The target is a tetratricopeptide repeat group 5 domain-containing protein from a marine sediment metagenome, and the sequence used may be just one domain of it. The site is a mostly helical surface where hydrophobic side chains lie among acidic ones, beside a loop proline.

Target sequence: MPNLTEQKRKANELRKAGNCKEALLLYRNLWKETGDKFDGAGFLHCLRKLELFDEAIVLADELIVKYPNFQNAFFVLIDSNYS

Starting nanobody (VHH): QVQLQESGGGLVQAGGSLRLSCAASGYTYSIRMMGWYRQAPGKEREFVAAITRGGRAYYADSVKGRFTISRDNAKNTVYLQMNSLKPEDTAVYYCAAIEYGRGVKWYWGQGTQVTVSS

Predicted complex (target, then binder):
């Protein structure tokens, strides 16, 4: 695998370009290796866009418990997964 | 709303065990997860463990294998079994409940002191 800094840059570029299928592969690894809240947010975004809702709900739980001050930024994502 | 009542804290020697309990009361219908956070003097509050209504548990790396969270949904109560306690586990332990609805809402208990002596 490329180093984590390069993976993060590429994942962000792919997500911003709308290529969530490819971005997801990178974000899954980034979340596993880093646990960083922004890598998790990118991962959740891609799961939602690809309609992988069961996995998105599990990730949302993980993000909320690990980053409680970040949960307000996820409100729209979580609400759309449950609405 | 939701009110949380913790119990089970205290003083224990290193290597010992404690079991914390947290009972939720009020409008608990929408509680997605309940769990425990802790705060030692001079440190930020940190995640310890959480469990969903369906029983899926999450743990901080520092407590995996030593602590077990469980839930009795009929009683709206979560338990934290803390084994192999270390002095670095000394902290005020706060029960938390997380409600998903129009947003993410947090409810916090008053905290219970856990002190682990050498």
């Amino acid at each position: 695998m490329p180093n984590l800094t390069e993976q993060k840059r590429k994942a962000n570029e792919l997500r911003k370009a709308g290529n969530c299928k490819e971005a997801l592969l990178l974000y899954r690894n980034l979340w596993k290796e880093t646990g960083d809240k922004f890598d998790g947010a990118g991962f959740l975004h891609c799961l939602r866009k690809l309609e992988l809702f069961d996995e998105a709900i599990v990730l949302a739980d993980e993000l909320i418990v690990k980053y409680p001050n970040f949960q307000n930024a996820f409100f729209v994502l979580i609400d759309s997964n449950y609405s | 709303q939701v009110q949380l009542q913790e119990s089970g804290g205290g003083l224990v020697q290193a290597g010992g065990s404690l079991r914390l309990s947290c009972a939720a009361s009020g409008y608990t219908y929408s509680i997605r997860m309940m769990g425990w956070y802790r705060q030692a003097p001079g440190k930020e509050r940190e995640f310890v463990a959480a469990i969903t209504r369906g029983g899926r548990a999450y743990y901080a790396d520092s407590v995996k294998g030593r602590f077990t969270i469980s839930r009795d949904n009929a009683k709206n109560t979560v338990y934290l079994q803390m084994n192999s306690l270390k002095p670095e586990d000394t902290a005020v332990y706060y029960c938390a409940a997380i409600e998903y609805g129009r947003g993410v809402k947090w409810y916090w208990g008053q905290g219970t002191q856990v002190t682990v002596s050498s």

Nothing here is measured: the structures are predictions, and every verdict on binding is computed from their interfaces. Numbering runs sequentially along each chain and follows no antibody scheme. Each mutant is built on and compared with the incumbent, the best design so far, and its replacements carry forward only if it takes over.

The first mutant is Met33Val, in CDR1, where methionine lies against the target's Asp61 and Val65. Predicted affinity falls sharply, and the model cannot place the nanobody reliably. A short, branched valine probably cannot reach the surface that methionine covers.

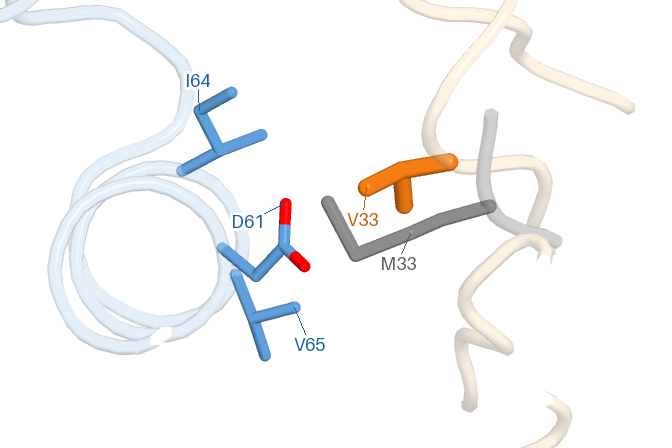
Met33Val near target Asp61, Ile64 and Val65, with the old side chain gray, the new one orange and target residues blue. Only one of the repeated predictions is pictured each time, with dashes for its possible hydrogen bonds; only those that persist from model to model count as bonds in the text.

Arg56His + Gly103Ile + Trp106Phe alters a CDR2 arginine resting on target Val58 and two CDR3 residues, a glycine grazing target Phe75 and a tryptophan on target Pro68. This mutant outperforms the starting design in silico and becomes the incumbent. His56 only brushes Val58 and Ile103 makes no lasting contact, while Phe106 covers target Ile64 as well as Pro68. That extra hydrophobic packing may help, but the three effects cannot be separated.

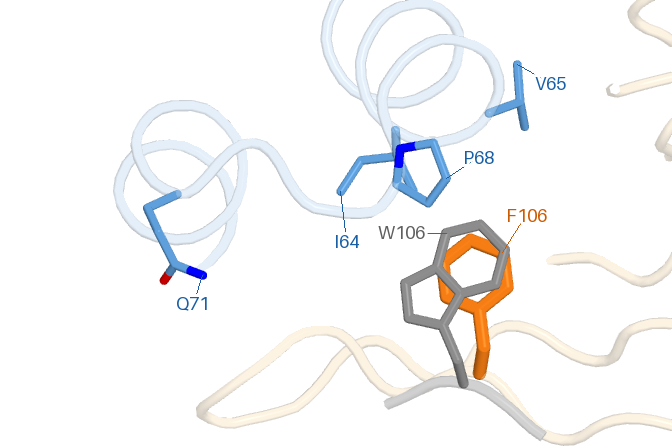
Trp106Phe with target Ile64, Val65, Pro68 and Gln71.

Tyr58Phe removes the hydroxyl from a CDR2 tyrosine that hydrogen-bonds to target Asp61 and lies against both it and Glu62. Predicted affinity rises, and the replacement is kept. Phe58 spans the target's Val58, Asp61, Glu62 and Val65, while the binder's Phe47, Ala50 and His56 gain packing against target Lys66, Val65 and Val58, respectively. Without its hydroxyl, the ring seems to let this whole face settle closer to the helix, repaying the lost hydrogen bond.

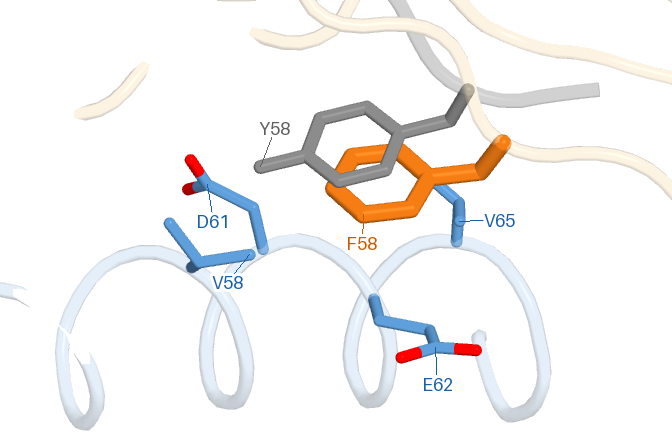
Tyr58Phe with target Val58, Asp61, Glu62 and Val65.

Met33Glu + Val104Lys + Phe106Ile changes the methionine on target Asp61 and Val65, the CDR3 valine on target Ile64 and Gln71, and the ring on target Ile64 and Pro68. By the model, this mutant is far less likely to bind. No dependable complex emerges. Glutamate could repel Asp61, and lysine brings charge to a hydrophobic contact, though neither is tested alone.

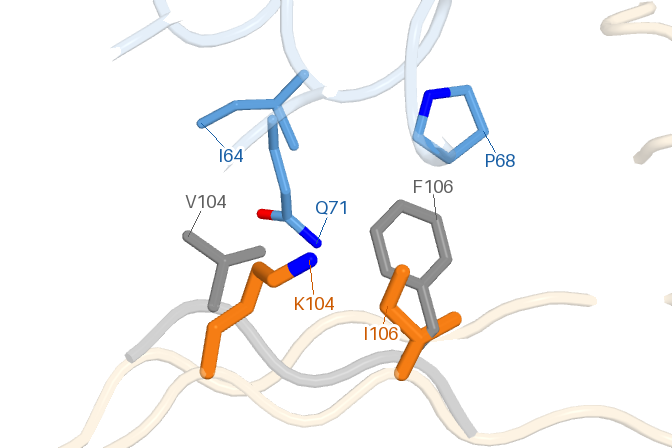
Val104Lys + Phe106Ile laid onto the incumbent's pose, with target Ile64, Pro68 and Gln71.

Arg32Asn replaces the CDR1 arginine that forms a salt bridge with target Asp61. Predicted affinity is much lower. Asn32 has no stable contact, although the binder's Thr52 now leans on Asp61. Asparagine presumably lacks both the reach and the charge to engage that carboxylate from here.

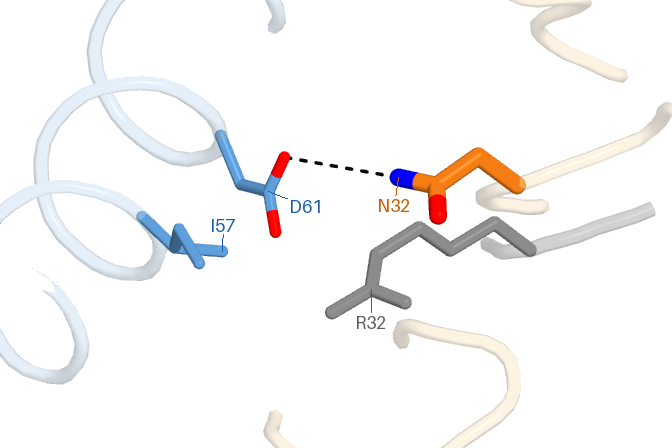
Arg32Asn with target Ile57 and Asp61.

In CDR3, Ile98Val + Phe106Thr shortens an isoleucine that skims target Ile64 and Val65 and removes the ring on target Ile64 and Pro68. The mutant underperforms badly in silico, and its placement is uncertain. Both replacements take away hydrophobic surface, which may leave too little to cover this patch.

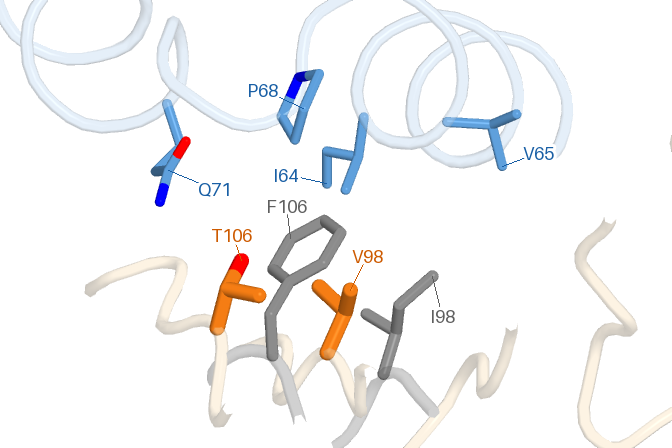
Ile98Val + Phe106Thr with target Ile64, Val65, Pro68 and Gln71.

Met33Tyr puts an aromatic ring where methionine meets target Asp61 and Val65. Predicted affinity falls steeply, with no convincing docked arrangement. Since the smaller valine also loses, shape and flexibility appear to matter more here than bulk.

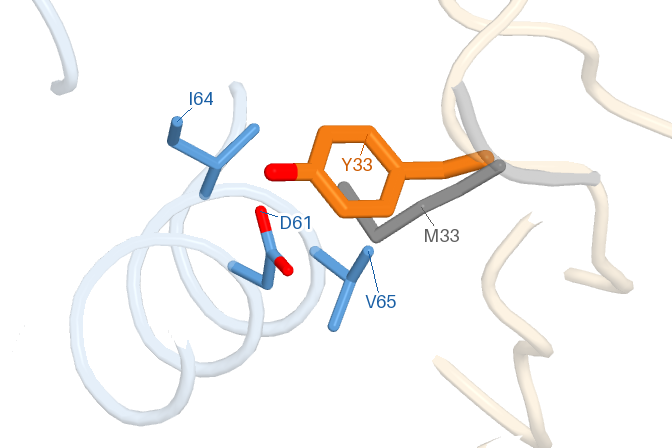
Met33Tyr laid onto the incumbent's pose, with target Asp61, Ile64 and Val65.

Phe106Leu exchanges the ring on target Ile64 and Pro68 for an aliphatic side chain. The model finds binding much less likely and offers no trustworthy pose. Hydrophobicity alone seems insufficient, perhaps because a flat aromatic face stacks particularly well against proline.

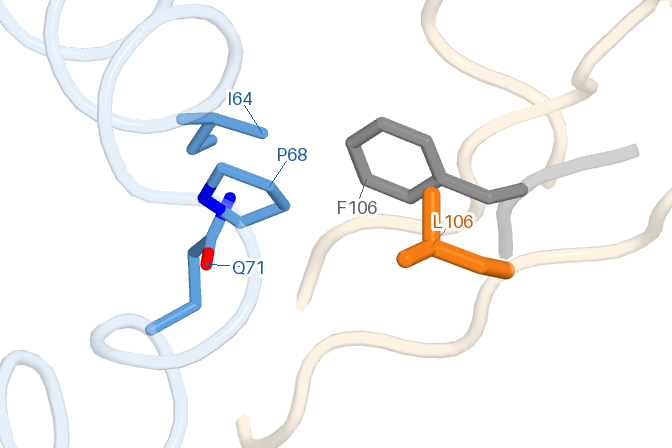
Phe106Leu with target Ile64, Pro68 and Gln71.

Arg32Asn + Ala50Thr changes the arginine paired with target Asp61 and the CDR2 alanine against target Val65. Predicted affinity is far lower, and the complex is poorly defined. Losing the salt bridge could account for this, so we learn little about threonine.

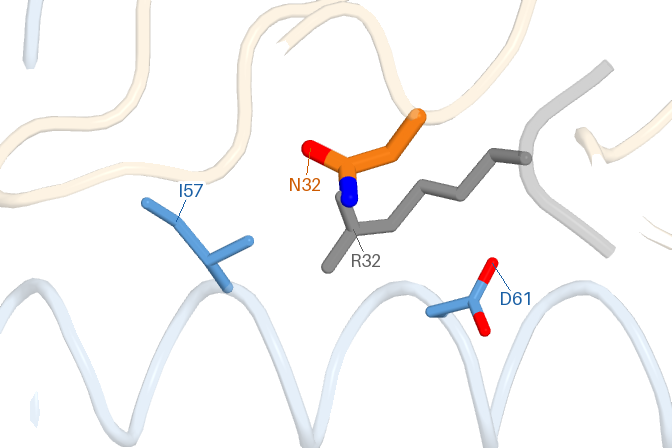
The Arg32Asn replacement beside target Ile57 and Asp61.

Thr52Asn + Phe106Trp replaces a CDR2 threonine that just reaches target Asp61 and enlarges the ring on target Ile64 and Pro68. Predicted affinity is higher, making this the incumbent. Asn52 hydrogen-bonds to Asp61, while Trp106 keeps Pro68 and trades packing on Ile64 for a hydrogen bond to target Gln71. Either new bond, or both, could explain the gain.

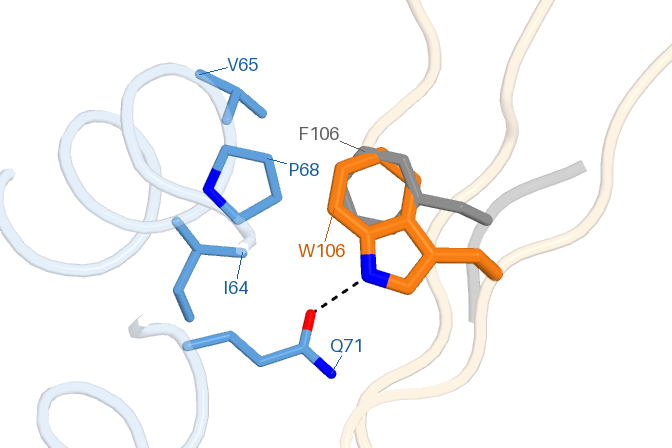
Phe106Trp with target Ile64, Val65, Pro68 and Gln71.

Asn52Leu + Tyr59Ser changes that hydrogen-bond partner of target Asp61 and a CDR2 tyrosine in glancing contact with target Lys66. It underperforms the incumbent in silico. The nanobody docks differently, with Leu52 against target Asp61 and Val65 and Ser59 making no persistent contact. Leucine's side chain cannot donate a hydrogen bond, which may be part of the cost.

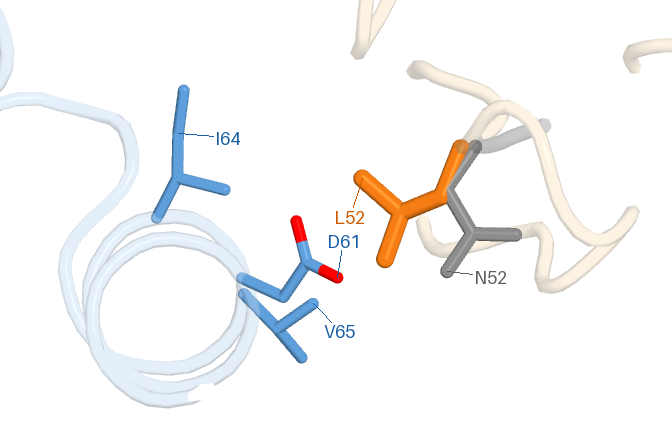
Asn52Leu with target Asp61, Ile64 and Val65, the old binder laid onto the new pose.

Arg32Lys + Met33His + Trp106Tyr alters the arginine on target Ile57 and Asp61, the methionine on target Asp61 and Val65, and the tryptophan on target Pro68 and Gln71. Predicted affinity falls a long way. In a shifted pose, His33 keeps methionine's partners, and Tyr106 touches target Ile64, Pro68 and Asn69, hydrogen-bonding to the backbone of Ile64 and Asn69. The binder's Tyr37 and Ile98 gain packing too. However, Lys32 hardly reaches Asp61, Asn52 loses its bond to it, and His56 and Phe58 leave target Val58. The new contacts apparently cannot make up for these losses.

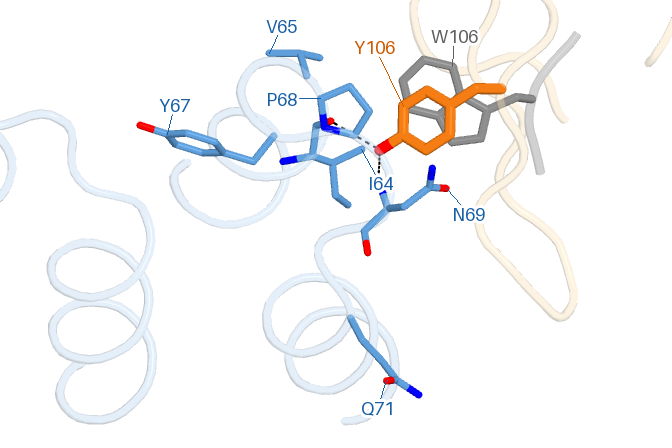
Trp106Tyr with target Ile64, Val65, Tyr67, Pro68, Asn69 and Gln71.

Phe58Tyr returns the hydroxyl to the ring lying across target Val58, Asp61, Glu62 and Val65. This mutant is much less likely to bind, by the model, which settles on no clear pose. That fits the earlier suggestion that the hydroxyl hinders close packing.

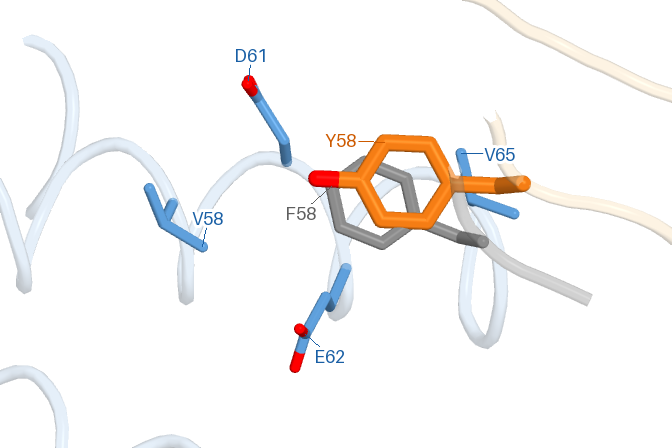
Phe58Tyr with target Val58, Asp61, Glu62 and Val65.

Met33Asp + Tyr59Trp + Trp106Val replaces the methionine on target Asp61 and Val65, the tyrosine grazing target Lys66, and the tryptophan on target Pro68 and Gln71. In silico it underperforms by a wide margin and cannot be placed with confidence. An acid facing Asp61 and the missing ring at Pro68 are both plausible causes.

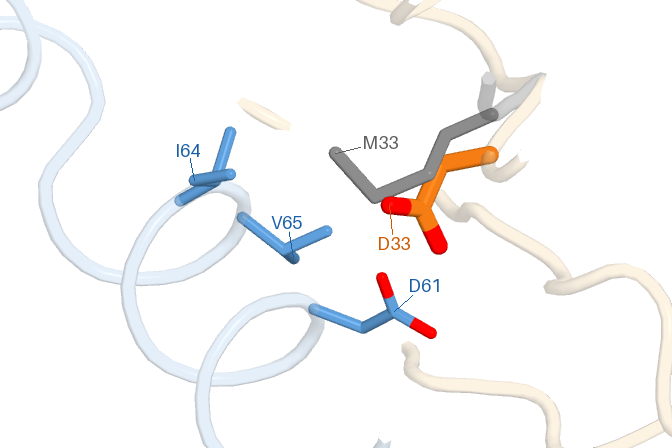
Met33Asp with target Asp61, Ile64 and Val65.

Val104Phe enlarges a valine that now sits among target Ile64, Gln71 and Phe75. Predicted affinity is far lower, and the binding geometry is unresolved. The space that holds valine may be too tight for a phenyl ring.

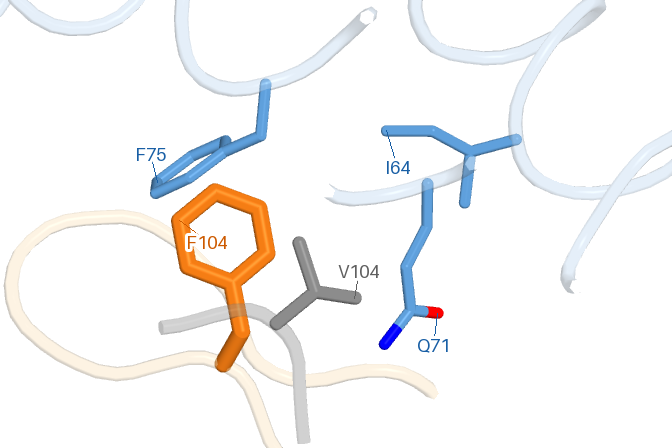
Val104Phe laid onto the incumbent's pose, with target Ile64, Gln71 and Phe75.

Met33Asn puts a small amide in place of the methionine against target Asp61 and Val65. Predicted affinity falls, though less drastically than in the other mutants at this position. Asn33 touches the same two residues, so the contacts alone do not explain the loss. It may simply offer Val65 less nonpolar surface.

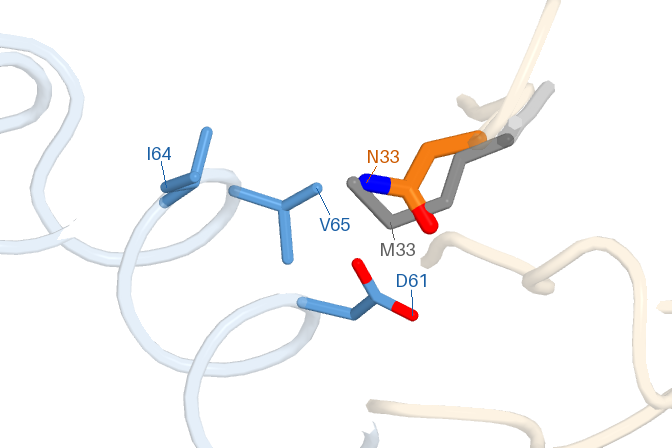
Met33Asn with target Asp61, Ile64 and Val65.

Arg32Lys + Phe58Leu changes the salt-bridge partner of target Asp61 and the ring over target Val58, Asp61, Glu62 and Val65. The mutant heavily underperforms in silico, leaving no reliable contacts to inspect. Charge and hydrophobic character are conserved, which suggests that side-chain shape matters at one or both positions.

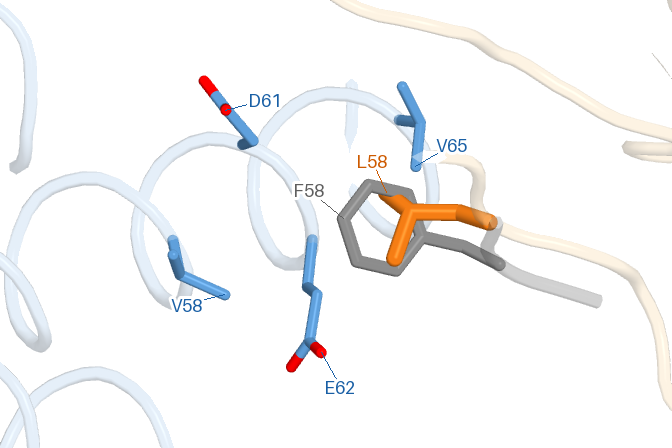
Phe58Leu with target Val58, Asp61, Glu62 and Val65.

Arg32His + Phe58Tyr acts on the same two residues, both in contact with target Asp61. Binding becomes far less likely in the model, and the pose is doubtful. The tyrosine is costly by itself, and a short, mostly neutral histidine would probably not maintain the salt bridge.

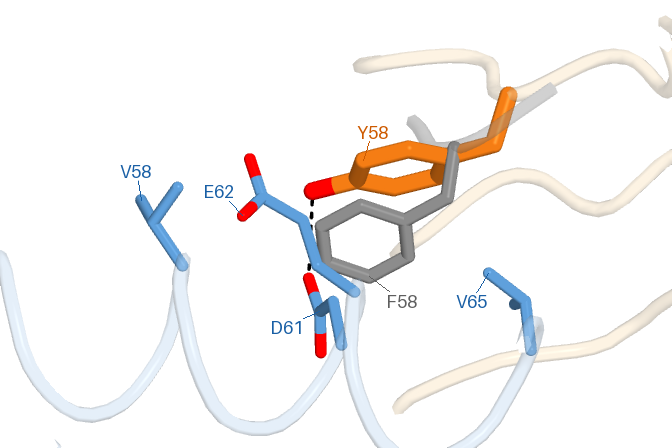
The Phe58Tyr replacement beside target Val58, Asp61, Glu62 and Val65.

Asn52Asp + Phe58Asn + Val104Gly replaces the amide bonded to target Asp61, the ring across the same helix, and the valine among target Ile64, Gln71 and Phe75. Predicted affinity falls greatly, and no credible complex is found. Two hydrophobic side chains are gone and an acid is introduced near Asp61, any of which could contribute.

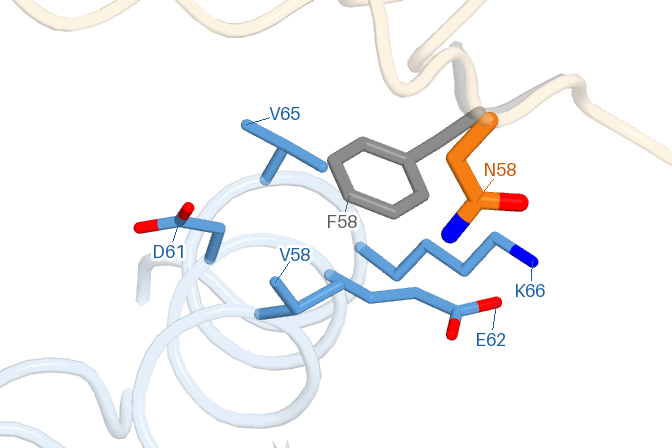
Phe58Asn laid onto the incumbent's pose, with target Val58, Asp61, Glu62, Val65 and Lys66.

The best design overall is therefore the incumbent established by Thr52Asn + Phe106Trp. It differs from the start by Thr52Asn + Arg56His + Tyr58Phe + Gly103Ile, with position 106 back at tryptophan. Its predicted affinity is far higher than the starting nanobody's, and its interface is modelled with confidence.

Final sequence: QVQLQESGGGLVQAGGSLRLSCAASGYTYSIRMMGWYRQAPGKEREFVAAINRGGHAFYADSVKGRFTISRDNAKNTVYLQMNSLKPEDTAVYYCAAIEYGRIVKWYWGQGTQVTVSS

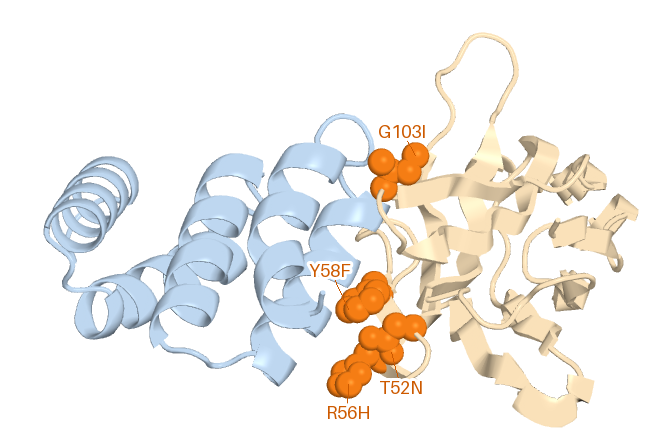
The whole final complex, with the target pale blue, the binder pale orange and side chains that differ from the start as orange spheres.

The predictions favor a binder that surrounds the target's Asp61 with polar partners: a salt bridge from Arg32 and hydrogen bonds from Asn52 and Tyr100. Beside these they favor close nonpolar packing on target Val65, from a flexible Met33, a Phe58 with no hydroxyl, Phe47 and Ala50, while the binder's Tyr37 bonds to that valine's backbone. In CDR3 they prefer a compact Val104 against target Ile64, Gln71 and Phe75, and tryptophan or phenylalanine at 106 over target Pro68. The binder's Tyr37, Phe47 and Tyr100 are never varied, and His56 and Ile103 are never tested alone, so their individual worth remains open.

The clearest things to avoid, by the model, are removing Arg32, replacing Met33, adding a hydroxyl at 58, putting a bulky ring at 104 and losing the ring at 106. Acids facing the target's Asp61 also look unfavorable, although they appear only alongside other replacements.